# An antibody Fv against a YlxR domain-containing protein

The target, a YlxR domain-containing protein from Micrococcales: MDGGDLRAGPVRTCVGCRRRDSQHLLVRVVRSSASSSRLQVDVRHHLPGRGAWLHPEPQCLHRALSRRAFDRAFRAPVDATDVESWIAQHVPGQHQARDDRQPESGSEH

The starting Fv: VH: EVQLQQSGAELVKPGASVKLSCTASGFISPKSKIHWVKQRPEKGLEWIGRIGPSSGNTKYDPKFQDKATITADTSSNTAYLQLSSLTSEDTAVYYCAGSFLGIIFYWGQGTTLTVSS VL: DIQMTQSPASLSASVGETVTITCRASGNVNNQLAWYQQKQGKSPQLLVYNAYYLADGVPSRFSGSGSGTQYSLKINSLQPEDFGSYYCQHQYQVPLTFGGGTKLEIK

A model of the two together, with the target as the first chain:
């Protein structure tokens, strides 16, 4: 799985752009429970079940959603709303865009 | 893949109003927004405003606040730009553009508006 | 409001040359800056977002750089298809203003 590169660590494929990258540059996405269609971000990589990996970037998320890549990865229709919210709030590169949210500090709802 | 299809060219008289449309097909998220952009050759690109189609929330450049009204119809995935009290300064190509999480990824083909007597 | 000052307004260059286009913001835009290419008679197309990241399908000879109020687009080894107009835009706060544009013409 990790290909033997001790400095890079494990390598995963992003479901959005389909490129391989070091696991620490990706987020793991899982179902909220075995019976739920809702997805969540598994920051610590400890939650059970099938996982999909994604660059935490707007372009990769947009591509994954447009191609229904999560539905394929989880073999069922799934709801990525919580993943979208997580990416909007936690992605490097100043993702607190004021044009995407309420003016000033109104990002939490 | 998202596609934005804009309404056809318009020729209108000064003083009139016009309503331009932009219909989205493909993926649409609650985090997506539709922007309107004006282009005259000597002025380049000018951002007019945007709407969150699901929420209906709008933001405008103050320069266009009294000129432009942006609306959306979620049942048809269509956003509209209404321009009022038209003058020759409103002669331009108008683009709609789709953003996701603050990044504009898609542009419509543009609608040419000519204001002439 | 944050104003974008883009320079140069026009630029002539030969195929194979390297060119740089700059944008200066009147206030910090925190790397929330995009670059667009617009070919004659066509819609703008995204080249770079968040100052550094190439949009899908954009060749690696394009690169974005900068921070704060000062940003650049560099095009290495110009190709015939790179001639056209280029615009920056900040996406930090409303209004989301564009730079004045740079027309890149073949010398």
């Amino acid at each position: 799985m990790d290909g033997g590169d001790l400095r890079a660590g494990p390598v995963r494929t992003c479901v959005g752009c389909r490129r391989r990258d070091s696991q620490h540059l990706l987020v793991r996405v899982v179902r909220s429970s075995a019976s739920s269609s809702r997805l969540q971000v598994d920051v610590r990589h400890h939650l059970p079940g099938r996982g999909a990996w994604l660059h935490p970037e707007p372009q990769c998320l947009h591509r994954a959603l447009s191609r229904r890549a999560f539905d394929r990865a989880f073999r069922a229709p799934v709801d990525a709303t919580d993943v979208e919210s997580w990416i909007a709030q936690h992605v490097p590169g100043q993702h607190q865009a004021r044009d995407d949210r309420q003016p000033e500090s109104g990002s939490e709802h | 893949e998202v596609q934005l299809q804009q309404s056809g060219a318009e020729l209108v008289k000064p003083g009139a109003s016009v309503k331009l449309s932009c219909t989205a097909s493909g993926f649409i998220s609650p985090k997506s927004k539709i922007h309107w952009v004006k282009q005259r050759p000597e002025k380049g690109l000018e951002w007019i405003g945007r709407i969150g189609p699901s929420s209906g929330n709008t933001k405008y450049d103050p320069k266009f606040q009294d000129k432009a009204t942006i609306t959306a119809d979620t049942s048809s995935n269509t956003a509209y730009l209404q321009l009022s009290s038209l003058t020759s300064e409103d002669t331009a190509v108008y683009y709609c553009a789709g953003s996701f999480l603050g990044i504009i990824f898609y542009w419509g083909q543009g609608t040419t508006l000519t204001v002439s007597s | 409001d944050i104003q974008m000052t883009q320079s140069p307004a026009s630029l002539s260059a030969s195929v194979g040359e390297t060119v740089t286009i700059t944008c200066r913001a009147s206030g910090n835009v925190n790397n929330q800056l995009a670059w667009y290419q617009q070919k004659q008679g066509k819609s703008p197309q995204l080249l770079v977002y968040n100052a550094y990241y190439l949009a899908d399908g954009v060749p690696s000879r394009f690169s974005g750089s900068g921070s704060g109020t000062q940003y650049s687009l560099k095009i290495n080894s110009l190709q015939p298809e790179d001639f056209g107009s280029y615009y920056c835009q900040h996406q930090y706060q409303v209004p989301l203003t564009f730079g004045g544009g740079t027309k890149l013409e073949i010398k």

The site includes two helical stretches of the target, around P58–R67 and E84–A88, and a long, polar C-terminal loop. CDR-H3 lies against the helices, CDR-L2 meets target Q59 and R63, and CDR-H2 and CDR-L3 reach the loop at R98 and D99.

Binder residues are marked VH or VL and numbered sequentially along each chain, not by an antibody scheme. All structures and binding outcomes here are computational estimates, and none has been measured.

## VH F105L

VH F105L, in CDR-H3, ranks about the same as the starting design, which remains the running best. Leucine rests against target Q59 and H62 as phenylalanine does, suggesting that a smaller nonpolar side chain can serve. The pose shifts, with gains and losses elsewhere that appear to balance.

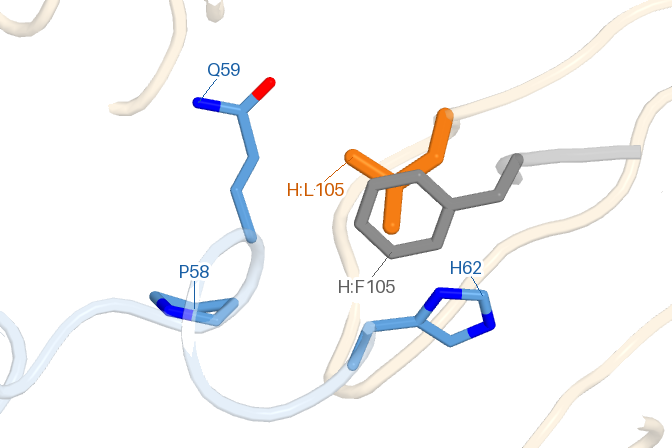
VH F105L near target P58, Q59 and H62, with the old side chain gray, the new one orange and target residues blue. Here and below, any dashes link polar atoms that lie close in one sampled model; a bond that most other predictions lack is treated as absent in the text.

## VL Q93E

The CDR-L3 mutation VL Q93E leaves the ranking essentially unchanged and is not kept. Glutamine hydrogen-bonds to target R98, whereas glutamate, despite its complementary charge, finds no stable partner in the shifted pose. The original bond probably contributes little.

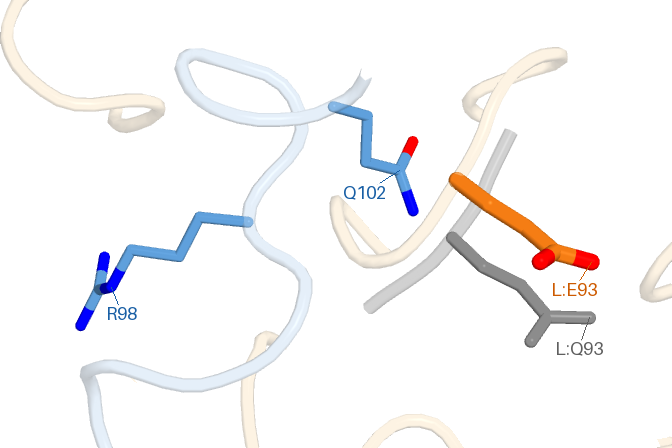
VL Q93E with target R98 and Q102.

## VL A55I

VL A55I, in CDR-L2, is predicted to boost binding and becomes the running best. Alanine only grazes target Q59, while isoleucine packs against it, and VH F105 gains contact with target P58. The larger side chain plausibly tightens the fit at this end of the helix.

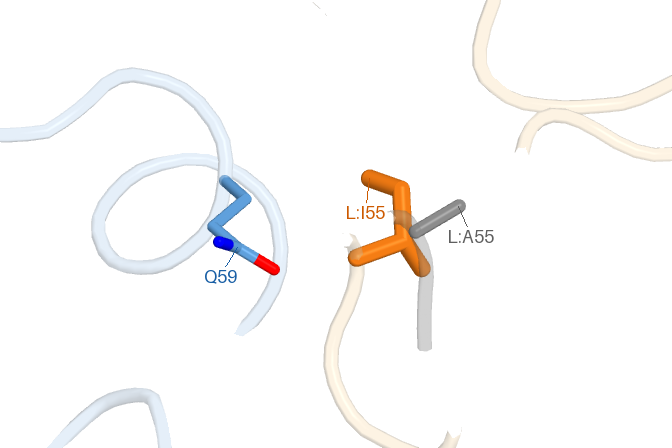
VL A55I beside target Q59.

## VH S54I

With VH S54I in CDR-H2, the variant ranks level with the running best and is set aside. Neither serine nor isoleucine holds a contact with the target in this pose. VH F100 loses its contact with target E84 at no apparent cost.

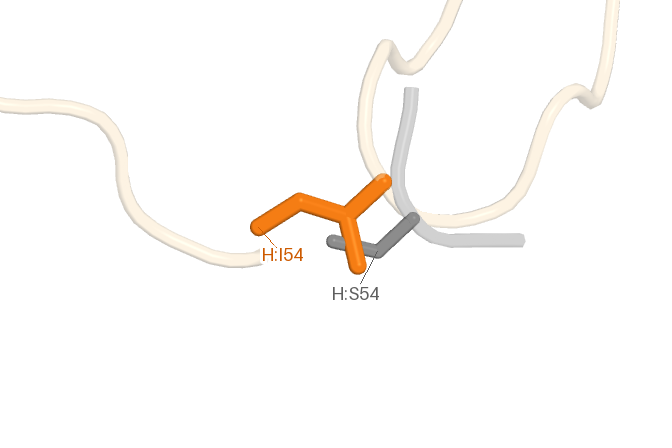
VH S54I, with no target residue close enough to be drawn.

## VH F27I/VL L54K

Combining VH F27I in CDR-H1 with VL L54K in CDR-L2 makes no clear difference, and neither is kept. VH F27 lies against target L65 and S66, while isoleucine meets S66 and R68. VL residue 54 bonds to target Q59 through its backbone, which lysine also provides. A hydrogen bond appears between VH K31 and target S85, but the separate effects of the two mutations are unknown.

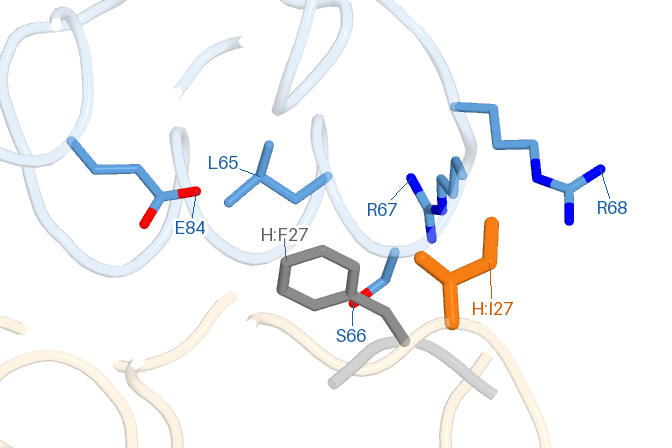
VH F27I among target L65, S66, R67, R68 and E84.

## VH K33R

VH K33R, in CDR-H1, ranks on a par with the running best and is not adopted. The positive charge is conserved, and neither side chain engages the target consistently in this pose.

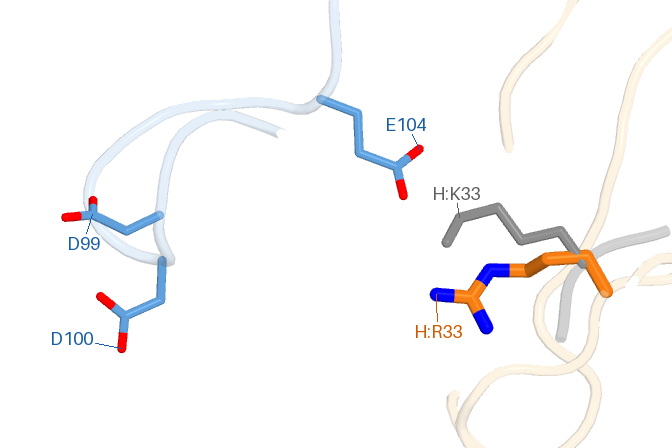
VH K33R with target D99, D100 and E104.

## VL Q32N

The ranking holds steady with VL Q32N in CDR-L1, so glutamine stays. Glutamine brushes target G93 and H95, while the shorter asparagine hydrogen-bonds to the G93 backbone. VL Y92 also gains a backbone bond with target R98. Such bonds may do little more than replace bonds to water.

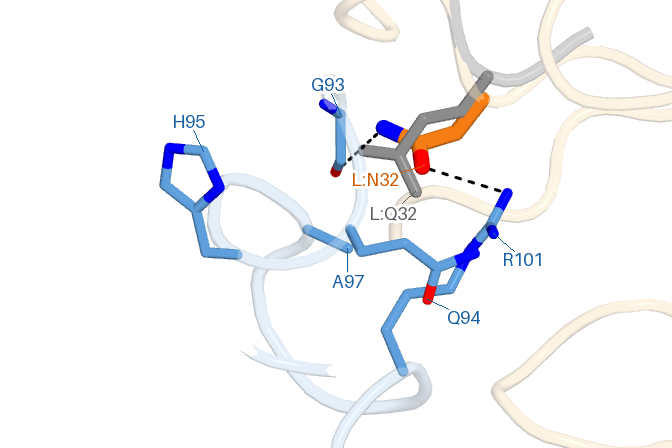
VL Q32N near target G93, Q94, H95, A97 and R101.

## VL Y92I

VL Y92I, in CDR-L3, is neutral in the ranking and is dropped. Glancing contacts with target R98 and D99 give way to an equally faint one with E108, suggesting a peripheral side chain. The pose shifts, and VL I55 loses its packing against target Q59 without evident penalty.

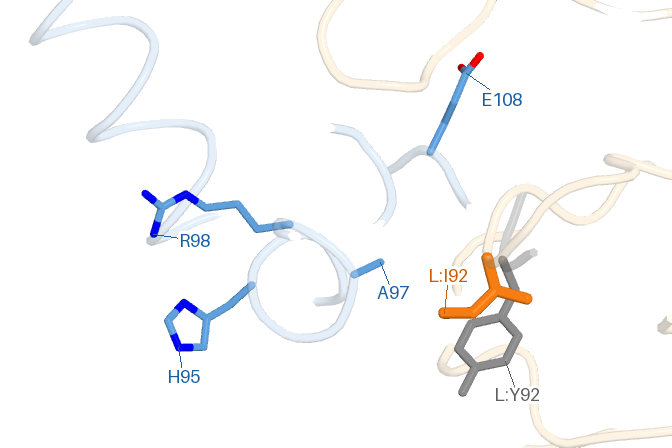
VL Y92I with target H95, A97, R98 and E108.

## VL I55P

VL I55P is predicted to diminish binding, so isoleucine is retained. Like alanine, proline scarcely reaches target Q59. In the shifted pose, Q59 also loses its contact with VL Y49 and its hydrogen bond to the VL L54 backbone. Proline's constrained backbone may disturb this whole group of interactions, outweighing the contacts gained elsewhere.

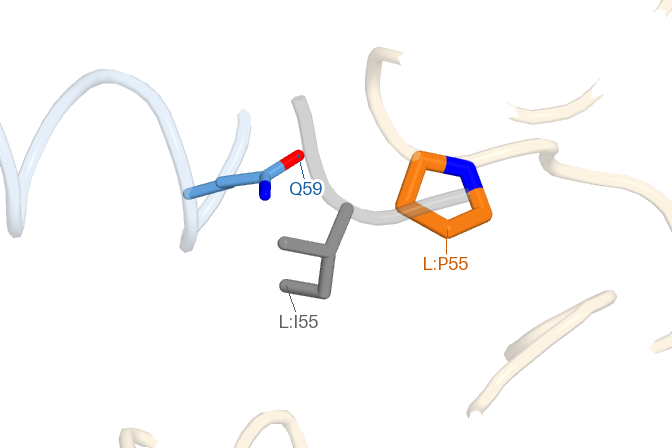
VL I55P beside target Q59.

## VH G102V/VH F105A

The CDR-H3 pair VH G102V/VH F105A ranks far worse and is discarded. No reliable pose emerges, so the new contacts are unknown. In the running best, VH F105 covers target P58, Q59 and H62, while VH G102 has no stable contact. Alanine could leave a cavity and valine could strain a loop that relies on glycine's flexibility, but the variant cannot separate these possibilities.

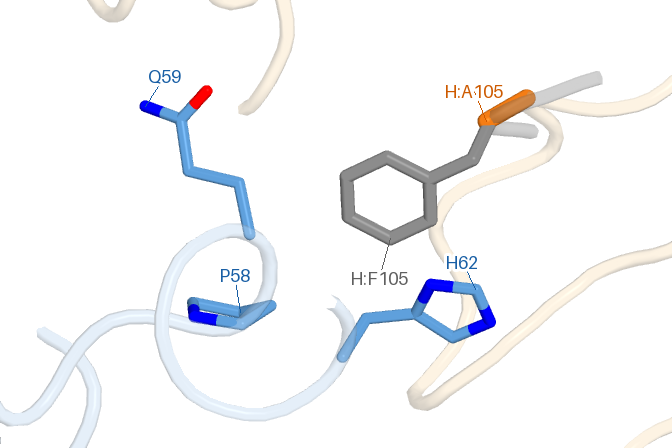
VH F105A with target P58, Q59 and H62.

## VH I103P

VH I103P, also in CDR-H3, ranks worse, and the running best stands. Isoleucine sits against target P58, a contact that proline fails to maintain. New hydrogen bonds from VL to target Q94 and H95 apparently cannot offset the lost nonpolar packing or a possible distortion of CDR-H3.

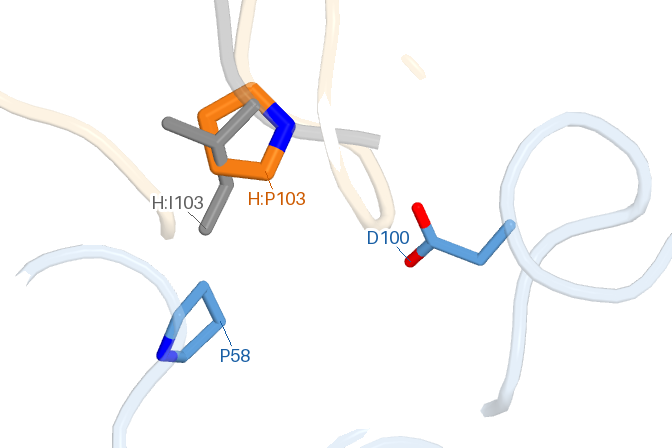
VH I103P with target P58 and D100.

## VL Y49K

The framework mutation VL Y49K is predicted to diminish binding sharply and is rejected. Tyrosine lies against target P58 and Q59, whereas the lysine variant cannot be placed on the target with confidence. A flexible, charged chain is probably a poor replacement for a broad ring on this uncharged patch.

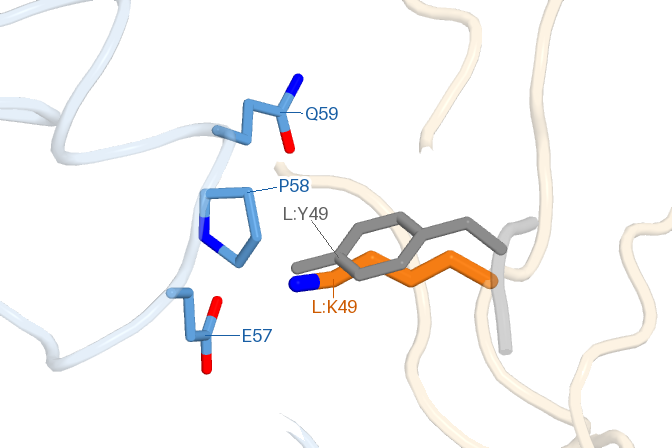
VL Y49K near target E57, P58 and Q59.

## VH K31Y/VH S54I

VH K31Y in CDR-H1, together with VH S54I in CDR-H2, ranks better, and both are carried forward alongside VL A55I. Lysine only skims target E84 and S85. Tyrosine hydrogen-bonds to S85 and packs against E84, A88, Q102 and P103, spanning the helix and the C-terminal loop. VH I54 lightly touches target E104, where serine has no stable contact.

The pose shifts, bringing VH F27 against target H62 and letting VH P30 and VH K33 bond to the backbone of the target loop. Since VH S54I alone is neutral, tyrosine is the likelier source of the gain, although it is not tested alone and the two may cooperate.

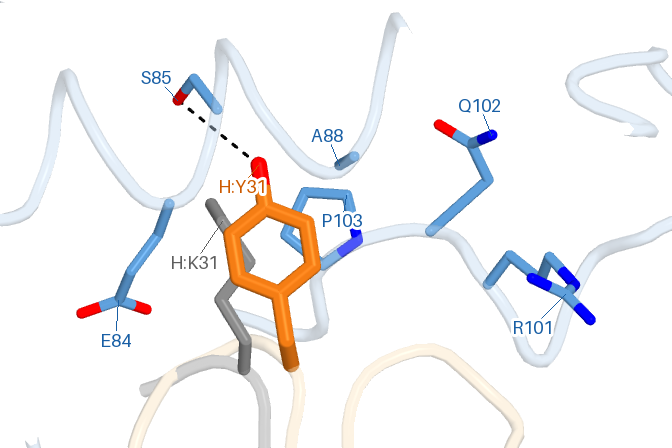
VH K31Y among target E84, S85, A88, R101, Q102 and P103.

## VH K33R on the VH K31Y/VH S54I background

VH K33R is now predicted to boost binding and joins the running best. Here lysine already hydrogen-bonds to the backbone of target D100 and Q102. Arginine keeps the Q102 bond, packs against D100 and forms a salt bridge with it, a pairing well suited to its flat guanidinium group. The earlier neutral result suggests that this mutation pays only once the acidic loop is within reach.

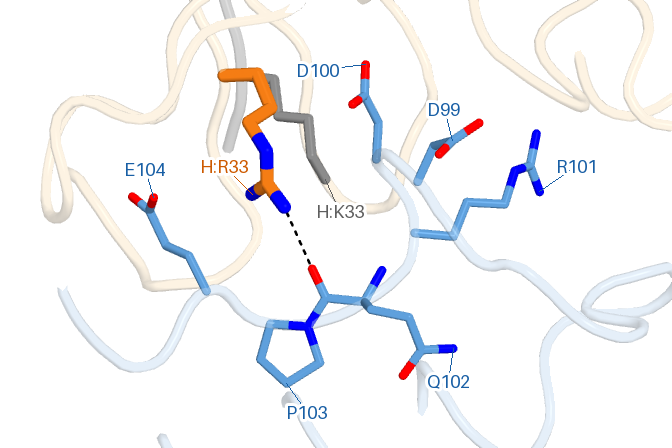
VH K33R beside the target stretch from D99 to E104.

## VH F105Y

VH F105Y ranks far worse, so phenylalanine stays. Tyrosine retains contact with target H62 and hydrogen-bonds to the Q59 backbone, but gives up packing against P58 and Q59. VL I55 also loses its contact with Q59, while new hydrogen bonds form elsewhere. Given that leucine is tolerated in the starting design, the added hydroxyl may fit poorly in a snug nonpolar space, though the contacts do not fully explain so large a drop.

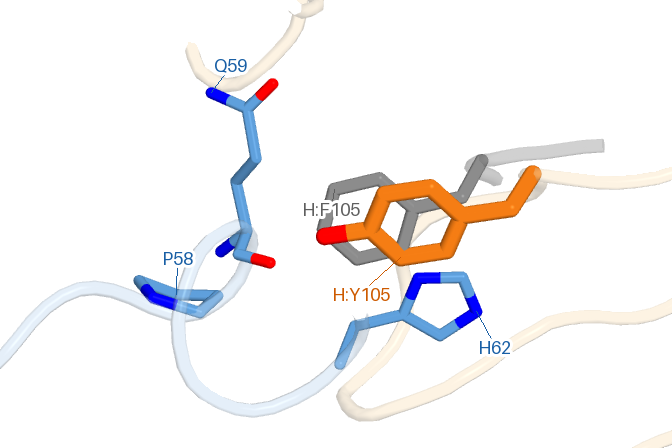
VH F105Y with target P58, Q59 and H62.

## The final design

The best design overall carries VH K31Y/VH K33R/VH S54I/VL A55I. It ranks far better than the start, and its interface is predicted with confidence.

Its sequence: VH: EVQLQQSGAELVKPGASVKLSCTASGFISPYSRIHWVKQRPEKGLEWIGRIGPISGNTKYDPKFQDKATITADTSSNTAYLQLSSLTSEDTAVYYCAGSFLGIIFYWGQGTTLTVSS VL: DIQMTQSPASLSASVGETVTITCRASGNVNNQLAWYQQKQGKSPQLLVYNAYYLIDGVPSRFSGSGSGTQYSLKINSLQPEDFGSYYCQHQYQVPLTFGGGTKLEIK

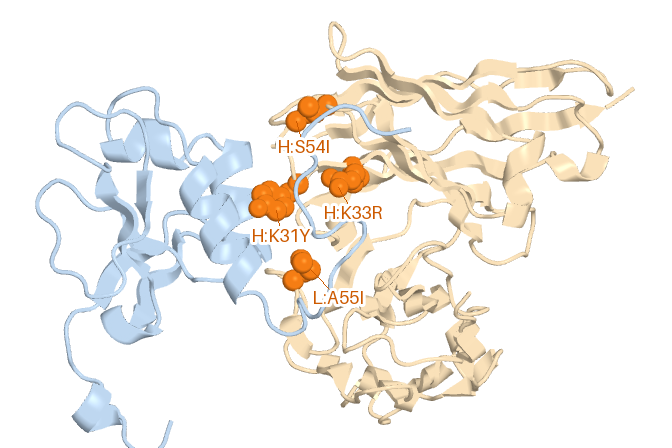
The final complex, with the target pale blue, the binder pale orange and side chains that differ from the start as orange spheres.

## What this target wants from a binder

The predictions favor close, largely nonpolar packing around target P58, Q59 and H62. This comes from phenylalanine at VH 105, isoleucines at VH 103 and VL 55, and the ring of VL Y49. VH F100 and VH L101 extend the patch and VL D56 adds salt bridges to target R19 and R63, although these three are never varied.

The predictions also favor tying the second helix to the C-terminal loop. Tyrosine at VH 31, introduced with isoleucine at VH 54, spans the two, and in that setting arginine at VH 33 joins VH R50 in pairing with target D100.

They disfavor proline at VL 55 or VH 103, lysine at VL 49, tyrosine at VH 105 and the VH G102V/VH F105A pair. Extra hydrogen bonds alone offer little predicted benefit, and they do not make up for disrupted packing around target P58 and Q59.